# Antibody variants at the surface of a Bacillales thioredoxin

The surface covered by this antibody Fv on its target, thioredoxin from Bacillales, comprised a hydrophobic patch between helices and strands, a loop rich in charged residues, and a lysine-bearing turn with its adjoining strands. All structures and outcomes described here were computational predictions, and none was confirmed by experiment.

Target sequence: MKELQENELESIKDDVYLLYLYTPFCGTCQLAAKMLSVAEEMLPGVAFYKNNVNYSPVFAKAFQIESVPCFLLFKDGKLVEKGYAFRSVSYLYELIKQKTSETSSM

Starting design: VH: QVQLVQSGAEVKKPGASVKVSCKASGYTFTYSQMNWMRQAPGQGLEWMGWILVVLRRKKYADKFQGRVTFTLDTSISTAYMELSRLRSDDTAVYYCARMIFMEEPFLDYWGQGTLVTVSS VL: DVVMTQSPLSLPVTLGQPASISCRSSQSVDPSDPTNQFHWYLQKPGQSPQLLIYKVSNRFSGVPDRFSGSGSGTDFTLKISRVEAEDVGVYYCMQDRKGRNTFGQGTKLEIK

This is the structural model for those sequences.
């Protein structure tokens, strides 16, 4: 996952992306990052970024980030998921796929 | 109370630019995606694009790509729309409207509109 | 590209009578997908547009229950069970799809 600073977030050009929020002091963030790295390889249509939330106070307030680890999933300028539960790679893969896939009209 | 207050009417010559402001109050400005629409006299609504305030991400309608620019001044909770190389068919009332991206995805509050007249 | 087609474009109605406005989209709507939504707006004379019905059928706060929305797929209807004088204005359908908003041409409701 590519690290982005708060001032670099506006440079994201992807229509579909996940933003992983963490801190260095977070005991579960290493595991969450590993699970997301595996999910990233399984979801080539979704760009994955990470941000140290200690350096992103305006962003954290705007998205009401209550704890880390946290992920935000964006599609077409909308927040489609804010998640604190990382559970398993399979859980993350299915959730992200479901939330980012275009729904068939049929 | 949520309010979007726009700048006053403007008269411009063809080839000029116009910058319309939209000042937000009554909510946290960074929670919004600010949308811009216009309405030519006697015509329907036309979407121009949006800016997602906290991320400063922008989307412009294809028709306006290359002529419209969205900017922000978050210190005064204000969004701006600048339209360049004005033509007479850009004469319209311009509206800002918000969507709160942490809530239902609809445009719930609109500014009062800004008449921009482009005449030689 | 999304094309929204309203019918009729002009709707003279006698007070107390029902009114019905149709909207057809060139692209299917999915209310469960935040990136593919359908709404109705009302613009009263001399005013900014205001949200009337969101996600096909939900009345926005303060909207009287004589207004109802229905439809699925590409075909949608706004109904007013008993038209009142305050209902005069232009009604717009709108689809928010893939981060783009597309309005219908508008239906002007007038009291005859």
């Amino acid at each position: 996952m590519k690290e982005l600073q708060e001032n670099e977030l506006e440079s994201i050009k992807d229509d579909v992306y996940l933003l992983y929020l963490y801190t260095p002091f977070c005991g579960t963030c290493q595991l969450a990052a590993k699970m997301l790295s595996v999910a990233e390889e399984m979801l080539p249509g979704v760009a994955f970024y990470k941000n140290n939330v200690n350096y992103s106070p305006v962003f954290a307030k705007a998205f009401q980030i209550e704890s880390v680890p946290c992920f935000l999933l964006f599609k077409d300028g909308k927040l489609v998921e804010k998640g604190y539960a990382f559970r398993s790679v399979s859980y993350l893969y299915e959730l992200i796929k479901q939330k980012t896939s275009e729904t068939s009209s049929m | 109370q949520v309010q979007l207050v726009q700048s006053g009417a403007e008269v411009k010559k063809p080839g000029a630019s116009v910058k319309v402001s939209c000042k937000a109050s009554g909510y946290t400005f960074t929670y919004s995606q600010m949308n811009w629409m216009r309405q030519a006299p006697g015509q329907g609504l036309e979407w121009m694009g949006w800016i997602l305030v906290v991320l400063r991400r922008k989307k412009y309608a294809d028709k306006f790509q290359g002529r419209v620019t969205f900017t922000l001044d978050t210190s005064i909770s204000t969004a701006y729309m600048e339209l360049s190389r004005l033509r007479s068919d850009d004469t319209a009332v311009y509206y800002c409207a918000r969507m709160i991206f942490m809530e239902e995805p609809f445009l719930d509050y609109w500014g009062q509109g800004t008449l921009v007249t482009v005449s030689s | 590209d999304v094309v929204m087609t309203q019918s009729p474009l002009s709707l003279p109605v006698t007070l107390g009578q029902p009114a019905s406005i149709s909207c057809r989209s060139s692209q299917s709507v999915d209310p469960s997908d935040p990136t593919n939504q359908f709404h109705w707006y009302l613009q009263k004379p001399g005013q900014s547009p205001q949200l009337l019905i969101y996600k096909v059928s939900n009345r926005f706060s303060g909207v009287p229950d004589r207004f109802s929305g229905s439809g699925s797929g590409t075909d949608f209807t706004l109904k007013i069970s008993r038209v009142e004088a305050e209902d005069v204005g232009v009604y717009y359908c709108m689809q928010d799809r893939k981060g783009r908003n597309t309005f219908g041409q508008g239906t002007k409701l007038e009291i005859k």

Binder residues carry the prefix HC (heavy chain) or LC (light chain), with numbering sequential along each chain. Each candidate was made from the running best, initially the starting design, and compared with it.

## HC L55V

HC L55V gave a far poorer predicted binder and was dropped. The CDR-H2 leucine had nestled among target L9, F59, F63 and F74, whereas the valine variant could not be placed reliably. A shorter, β-branched side chain probably could not reach far enough into this hydrophobic patch.

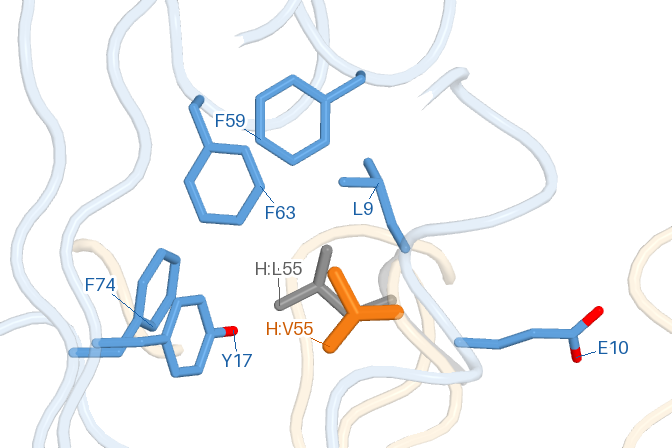
HC L55V is shown with the old side chain in gray, the new one in orange, and target L9, F59, F63 and F74 in blue. Here and below, any dashes link polar atoms that lie close in one sampled model; a bond that most other predictions lack is treated as absent in the text.

## HC M102W/LC D33Y

The pair HC M102W/LC D33Y underperformed severely in silico and was set aside. HC M102 in CDR-H3 had lain against target F63, L79 and K82, and LC D33 in CDR-L1 had formed a salt bridge with target K75. No dependable complex emerged. Added bulk or lost charge could have been responsible, but the mutations were not separated.

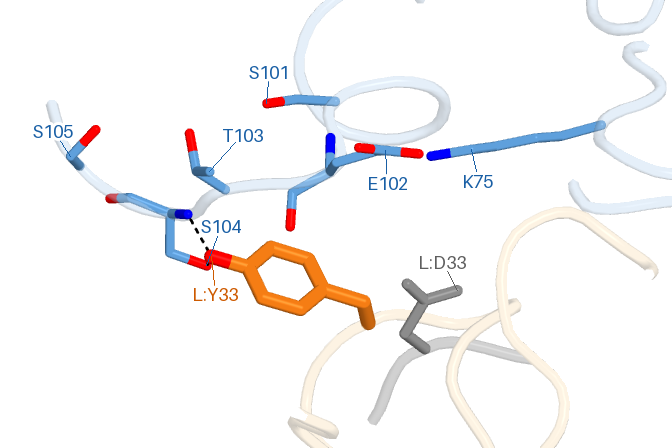
LC D33Y is shown beside target K75 and S101 to S105.

## HC R57L

HC R57L was predicted to be harmful and was not kept. The CDR-H2 arginine had hydrogen-bonded to the backbone of target I12 and D14. The variant's binding geometry was uncertain, but a leucine side chain cannot donate such bonds, which plausibly explained the loss.

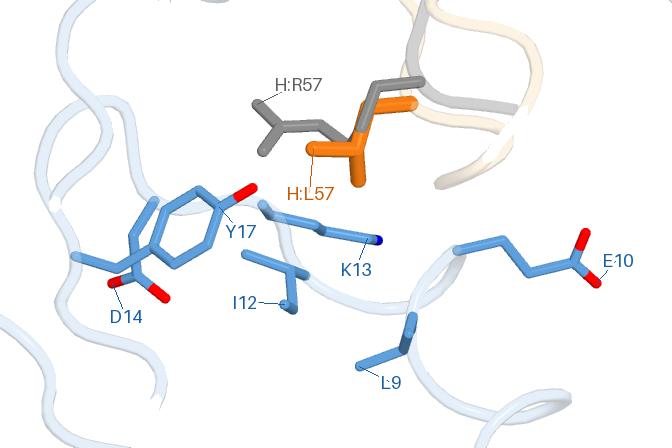
HC R57L appears with target I12, K13, D14 and Y17.

## LC T35V

With LC T35V, the candidate was a much poorer predicted binder, so threonine stayed. This CDR-L1 residue had rested against target K75, D76 and K78, while the mutant had no well-defined placement. Valine is similar in size but lacks the hydroxyl, suggesting that polarity mattered beside this charged turn.

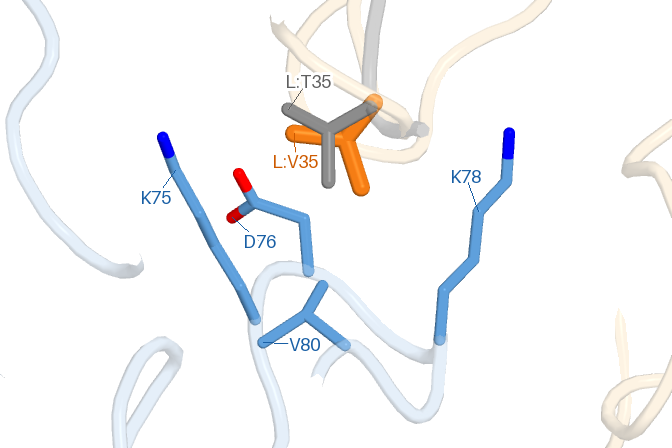
LC T35V is drawn with target K75, D76, K78 and V80.

## HC Y31R

HC Y31R outperformed the starting design in silico and became the running best. Both side chains at this CDR-H1 position contacted target A62, so the contacts did not explain the gain. A flexible, charged arginine may have suited this helical edge of the site better than a rigid ring.

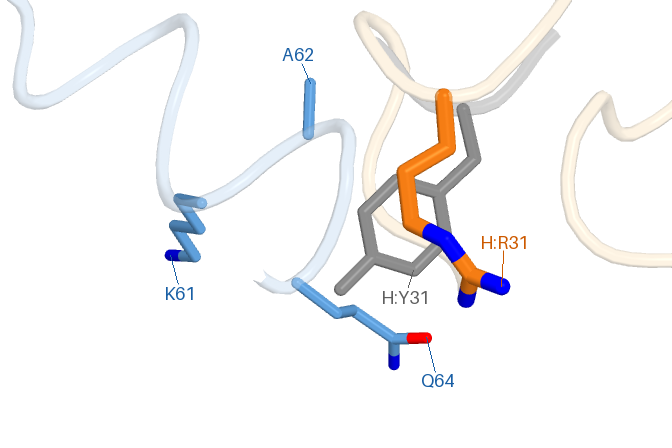
HC Y31R is shown near target K61, A62 and Q64.

## HC R57L/M99E

Together, HC R57L/M99E were predicted to be very harmful, and neither was retained. In the running best, HC R57 hydrogen-bonded to the backbone of target I12, K13 and D14 and paired with target D15; leucine only grazed target I12. In CDR-H3, HC E99 replaced methionine's packing against target K78 with a salt bridge, while HC Q33 lost its hydrogen bond to the target G77 backbone. The new charge pair evidently did not offset these losses.

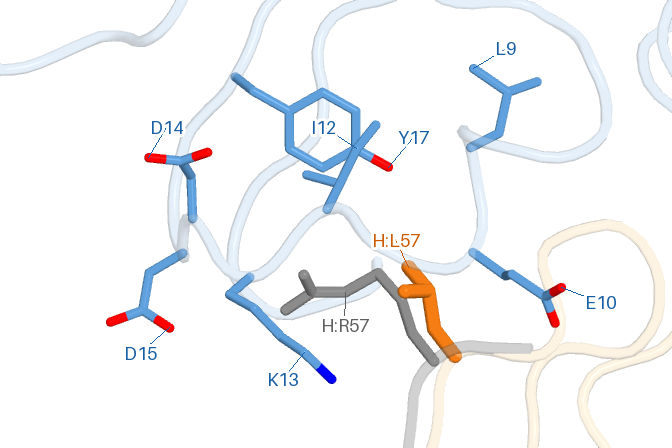
HC R57L from the double mutant appears with target I12, K13, D14 and D15.

## HC R57L, revisited

On its own, HC R57L underperformed the running best in silico and was again discarded. Arginine's hydrogen bonds and salt bridge gave way to glancing contacts with target E10, I12 and Y17. The penalty was smaller than that of the double mutant, implying that HC M99E had added a cost there despite its salt bridge.

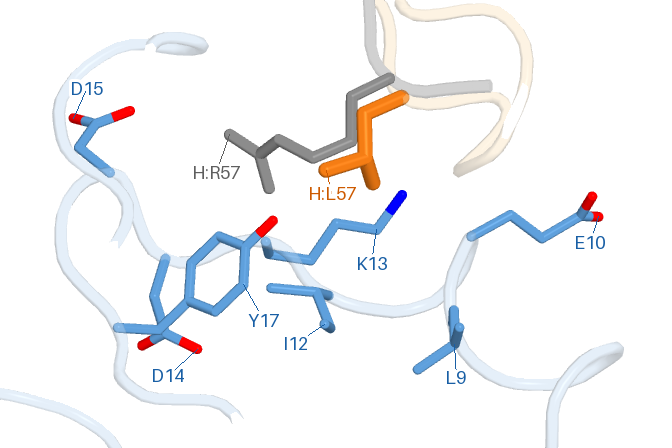
The single mutation HC R57L is drawn with target E10, I12, D15 and Y17.

## HC L55Y

HC L55Y was predicted to be strongly harmful, and leucine remained. It had fitted against target L9, F59 and F74, but no trustworthy arrangement was found with tyrosine. Taken with the valine result, this suggested a close steric fit that valine underfilled and tyrosine crowded.

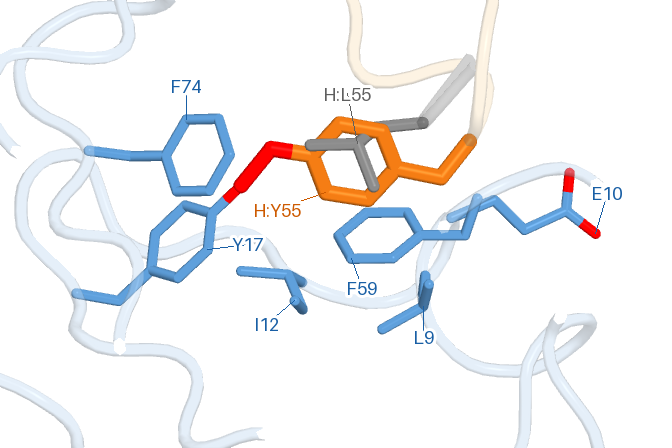
HC L55Y is shown among target L9, Y17, F59 and F74.

## LC D96Q

LC D96Q yielded a poorer predicted binder and was not adopted. The CDR-L3 aspartate had formed a salt bridge with target K78, whereas glutamine made no persistent contact with the target. Polarity alone apparently could not stand in for negative charge.

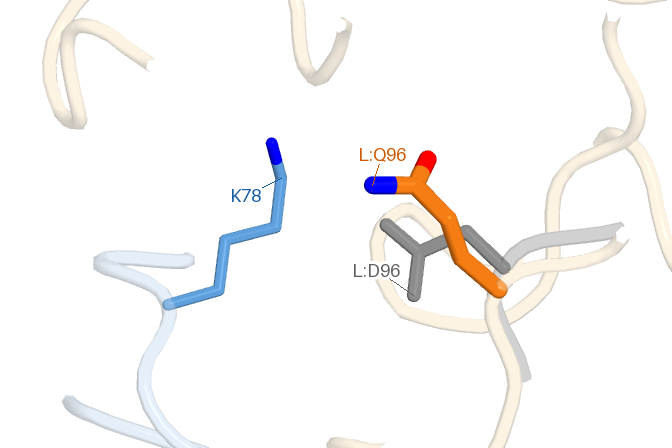
LC D96Q appears alongside target K78.

## HC R57W

The HC R57W candidate underperformed in silico, leaving the running best unchanged. Tryptophan lay against target D15, Y17, F74, D76 and G77, and HC F101 gained contacts with target F74, K78 and L79. However, arginine's backbone hydrogen bonds and its salt bridge to target D15 disappeared. Those polar interactions seemed to be worth more than the added packing.

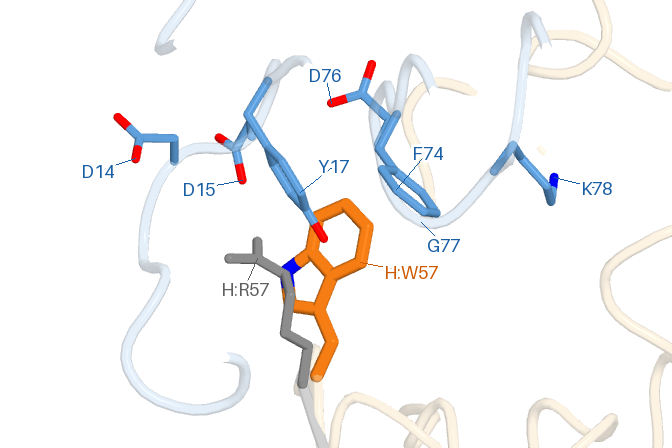
HC R57W is drawn with target D15, Y17, F74, D76 and G77.

## HC R31W

HC R31W made a far poorer predicted binder and was rejected. Arginine had contacted target A62, while the tryptophan variant could not be positioned with confidence. Since arginine also ranked above tyrosine, bulky aromatic rings appeared less suitable near the polar target residues K61 and Q64.

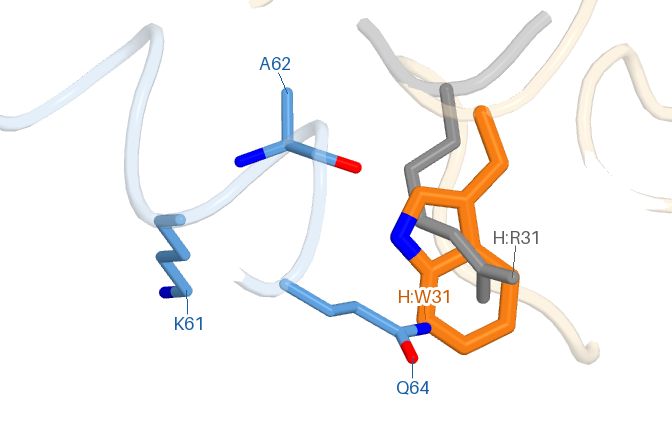
HC R31W is shown near target K61, A62 and Q64.

## HC P105F

HC P105F was predicted to be helpful and joined HC Y31R in the running best. Like proline, the CDR-H3 phenylalanine leaned on target K78. Elsewhere, HC F101 gained a main-chain hydrogen bond with target L79, HC L52 met target G77, and HC L55 regained target F63, although LC K98 lost its salt bridge to target E102. The ring may have covered the lysine's aliphatic stem better, or removing proline may have let the loop settle against the strand.

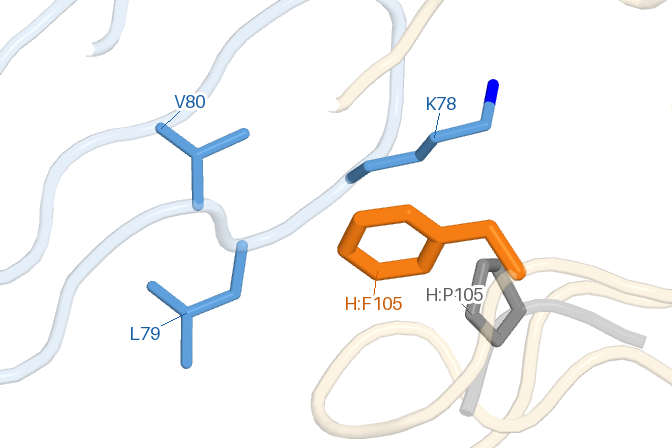
HC P105F appears with target K78, L79 and V80.

## LC G99N

LC G99N underperformed by a wide margin in silico and was left out. The CDR-L3 glycine had only brushed target D76 and K78, and the mutant complex was poorly defined. Such faint contacts did not explain the penalty; the loop may have needed glycine's small size or backbone freedom.

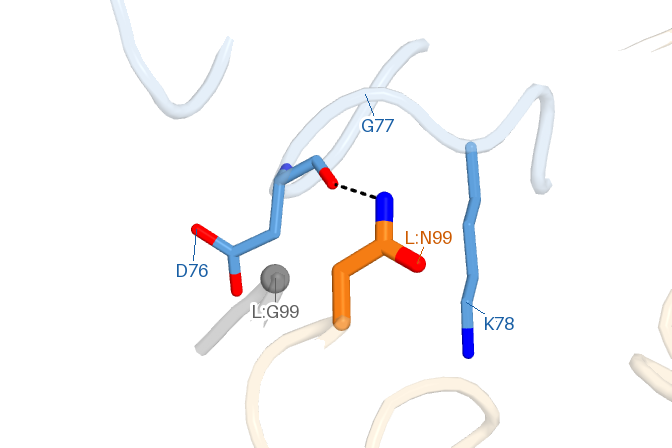
LC G99N is drawn beside target D76, G77 and K78.

## HC K58R/LC Q37F

Combining HC K58R/LC Q37F produced a better predicted binder, and both mutations were carried forward. Neither original residue had engaged the target consistently. HC R58 in CDR-H2 now skimmed target E10, and LC F37 in CDR-L1 rested against target K78. HC T28 and HC T30 gained contacts with target K61 and V58, respectively, and HC L52 shifted from target G77 to F74. Further enclosure of the lysine may have helped, but neither mutation could be credited alone.

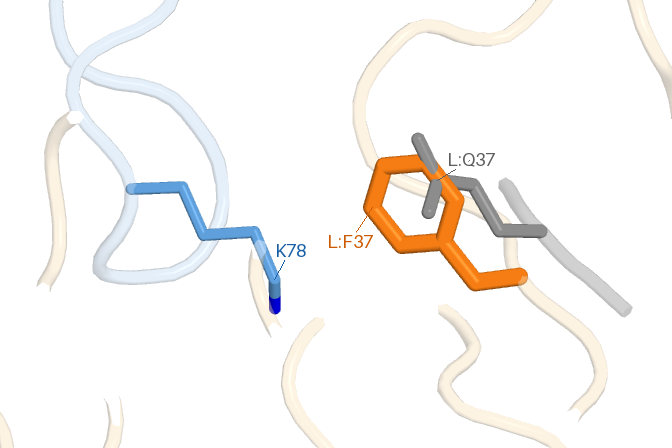
LC Q37F is shown with target K78.

## LC F37H

LC F37H was predicted to be highly harmful, so phenylalanine was retained. Its ring had contacted target K78, whereas the histidine variant gave no reliable binding geometry. A more polar ring may have been a poorer partner for lysine, although this did not fully explain the severity, since glutamine had been accommodated earlier.

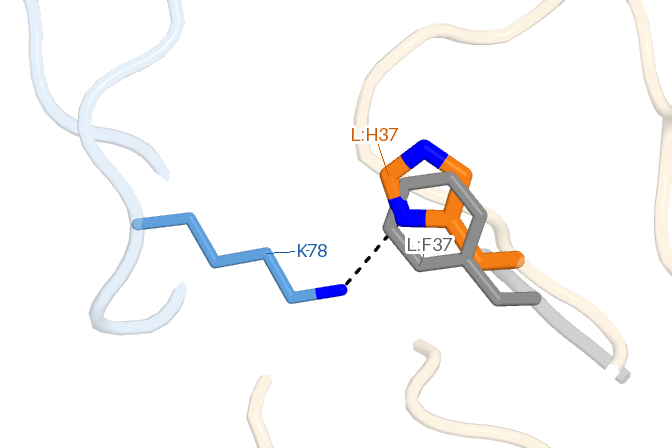
LC F37H appears next to target K78.

## HC F105L

HC F105L greatly underperformed the running best in silico and was dropped. Leucine still touched target K78, and contacts formed between HC V54 and target V58 and between HC R57 and target K13. However, HC T28, HC T30 and HC L52 lost target K61, V58 and F74, respectively. With both proline and leucine ranking below phenylalanine, the aromatic ring itself probably mattered.

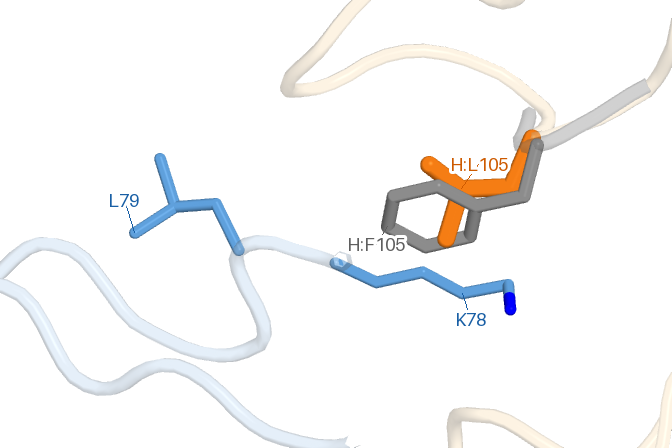
HC F105L is drawn with target K78 and L79.

## HC M99N

The HC M99N candidate was a much poorer predicted binder and was not kept. Methionine had lain along target K78, but asparagine found no lasting partner. HC T28, HC L52 and HC L55 also lost target K61, F74 and Y17, respectively. In line with the glutamate variant, this pointed to a preference for a long, nonpolar side chain.

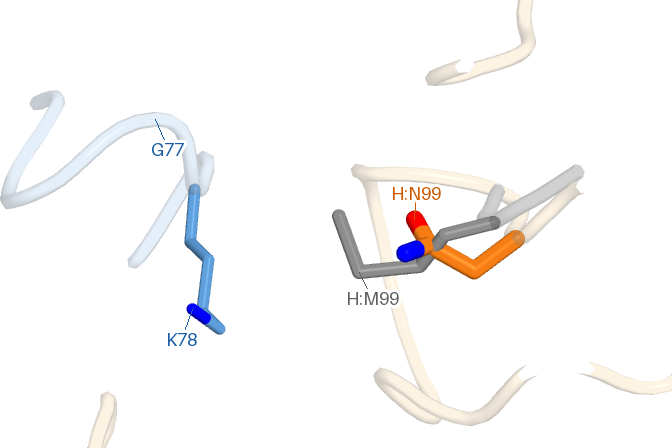
HC M99N is shown beside target G77 and K78.

## The resulting design and the target's preferences

The overall best design carried HC Y31R/K58R/P105F and LC Q37F. It was a far better predicted binder than the starting design, and its interface was modelled with confidence.

Final design: VH: QVQLVQSGAEVKKPGASVKVSCKASGYTFTRSQMNWMRQAPGQGLEWMGWILVVLRRRKYADKFQGRVTFTLDTSISTAYMELSRLRSDDTAVYYCARMIFMEEFFLDYWGQGTLVTVSS VL: DVVMTQSPLSLPVTLGQPASISCRSSQSVDPSDPTNFFHWYLQKPGQSPQLLIYKVSNRFSGVPDRFSGSGSGTDFTLKISRVEAEDVGVYYCMQDRKGRNTFGQGTKLEIK

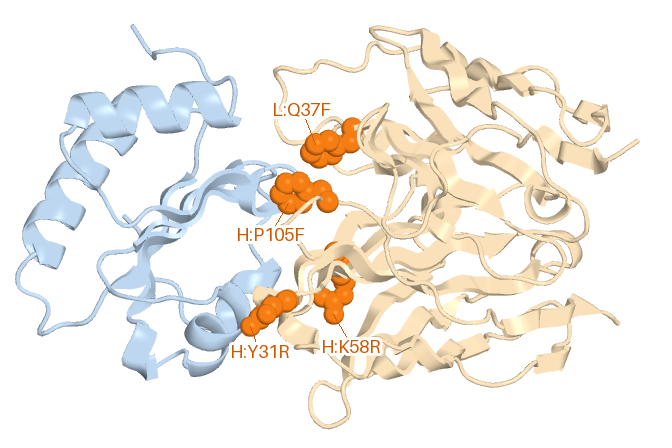
The whole complex shows the target in pale blue and the binder in pale orange, with the side chains of HC Y31R/K58R/P105F and LC Q37F as orange spheres.

The predictions favored surrounding target K78 with phenylalanines at HC 105 and LC 37, methionine at HC 99 and aspartate at LC 96. This combination plausibly matched both the lysine's hydrocarbon stem and its charged tip. Nearby, they favored glycine at LC 99 and threonine at LC 35, which hydrogen-bonded to target K75 and D76 in the final model.

On the hydrophobic patch, leucine was preferred at HC 55, supported by HC V54, HC F101 and HC M102 around target F63. Arginine was favored at HC 57, where it hydrogen-bonded to the backbone of target I12 and D14, and at HC 31, beside target A62 and Q64.

The predictions argued against resizing HC L55, placing a bulky ring at HC 31, removing the polar groups of HC R57 or LC T35, and neutralizing LC D96. They also disfavored replacing the nonpolar side chains around target K78 with smaller or more polar ones.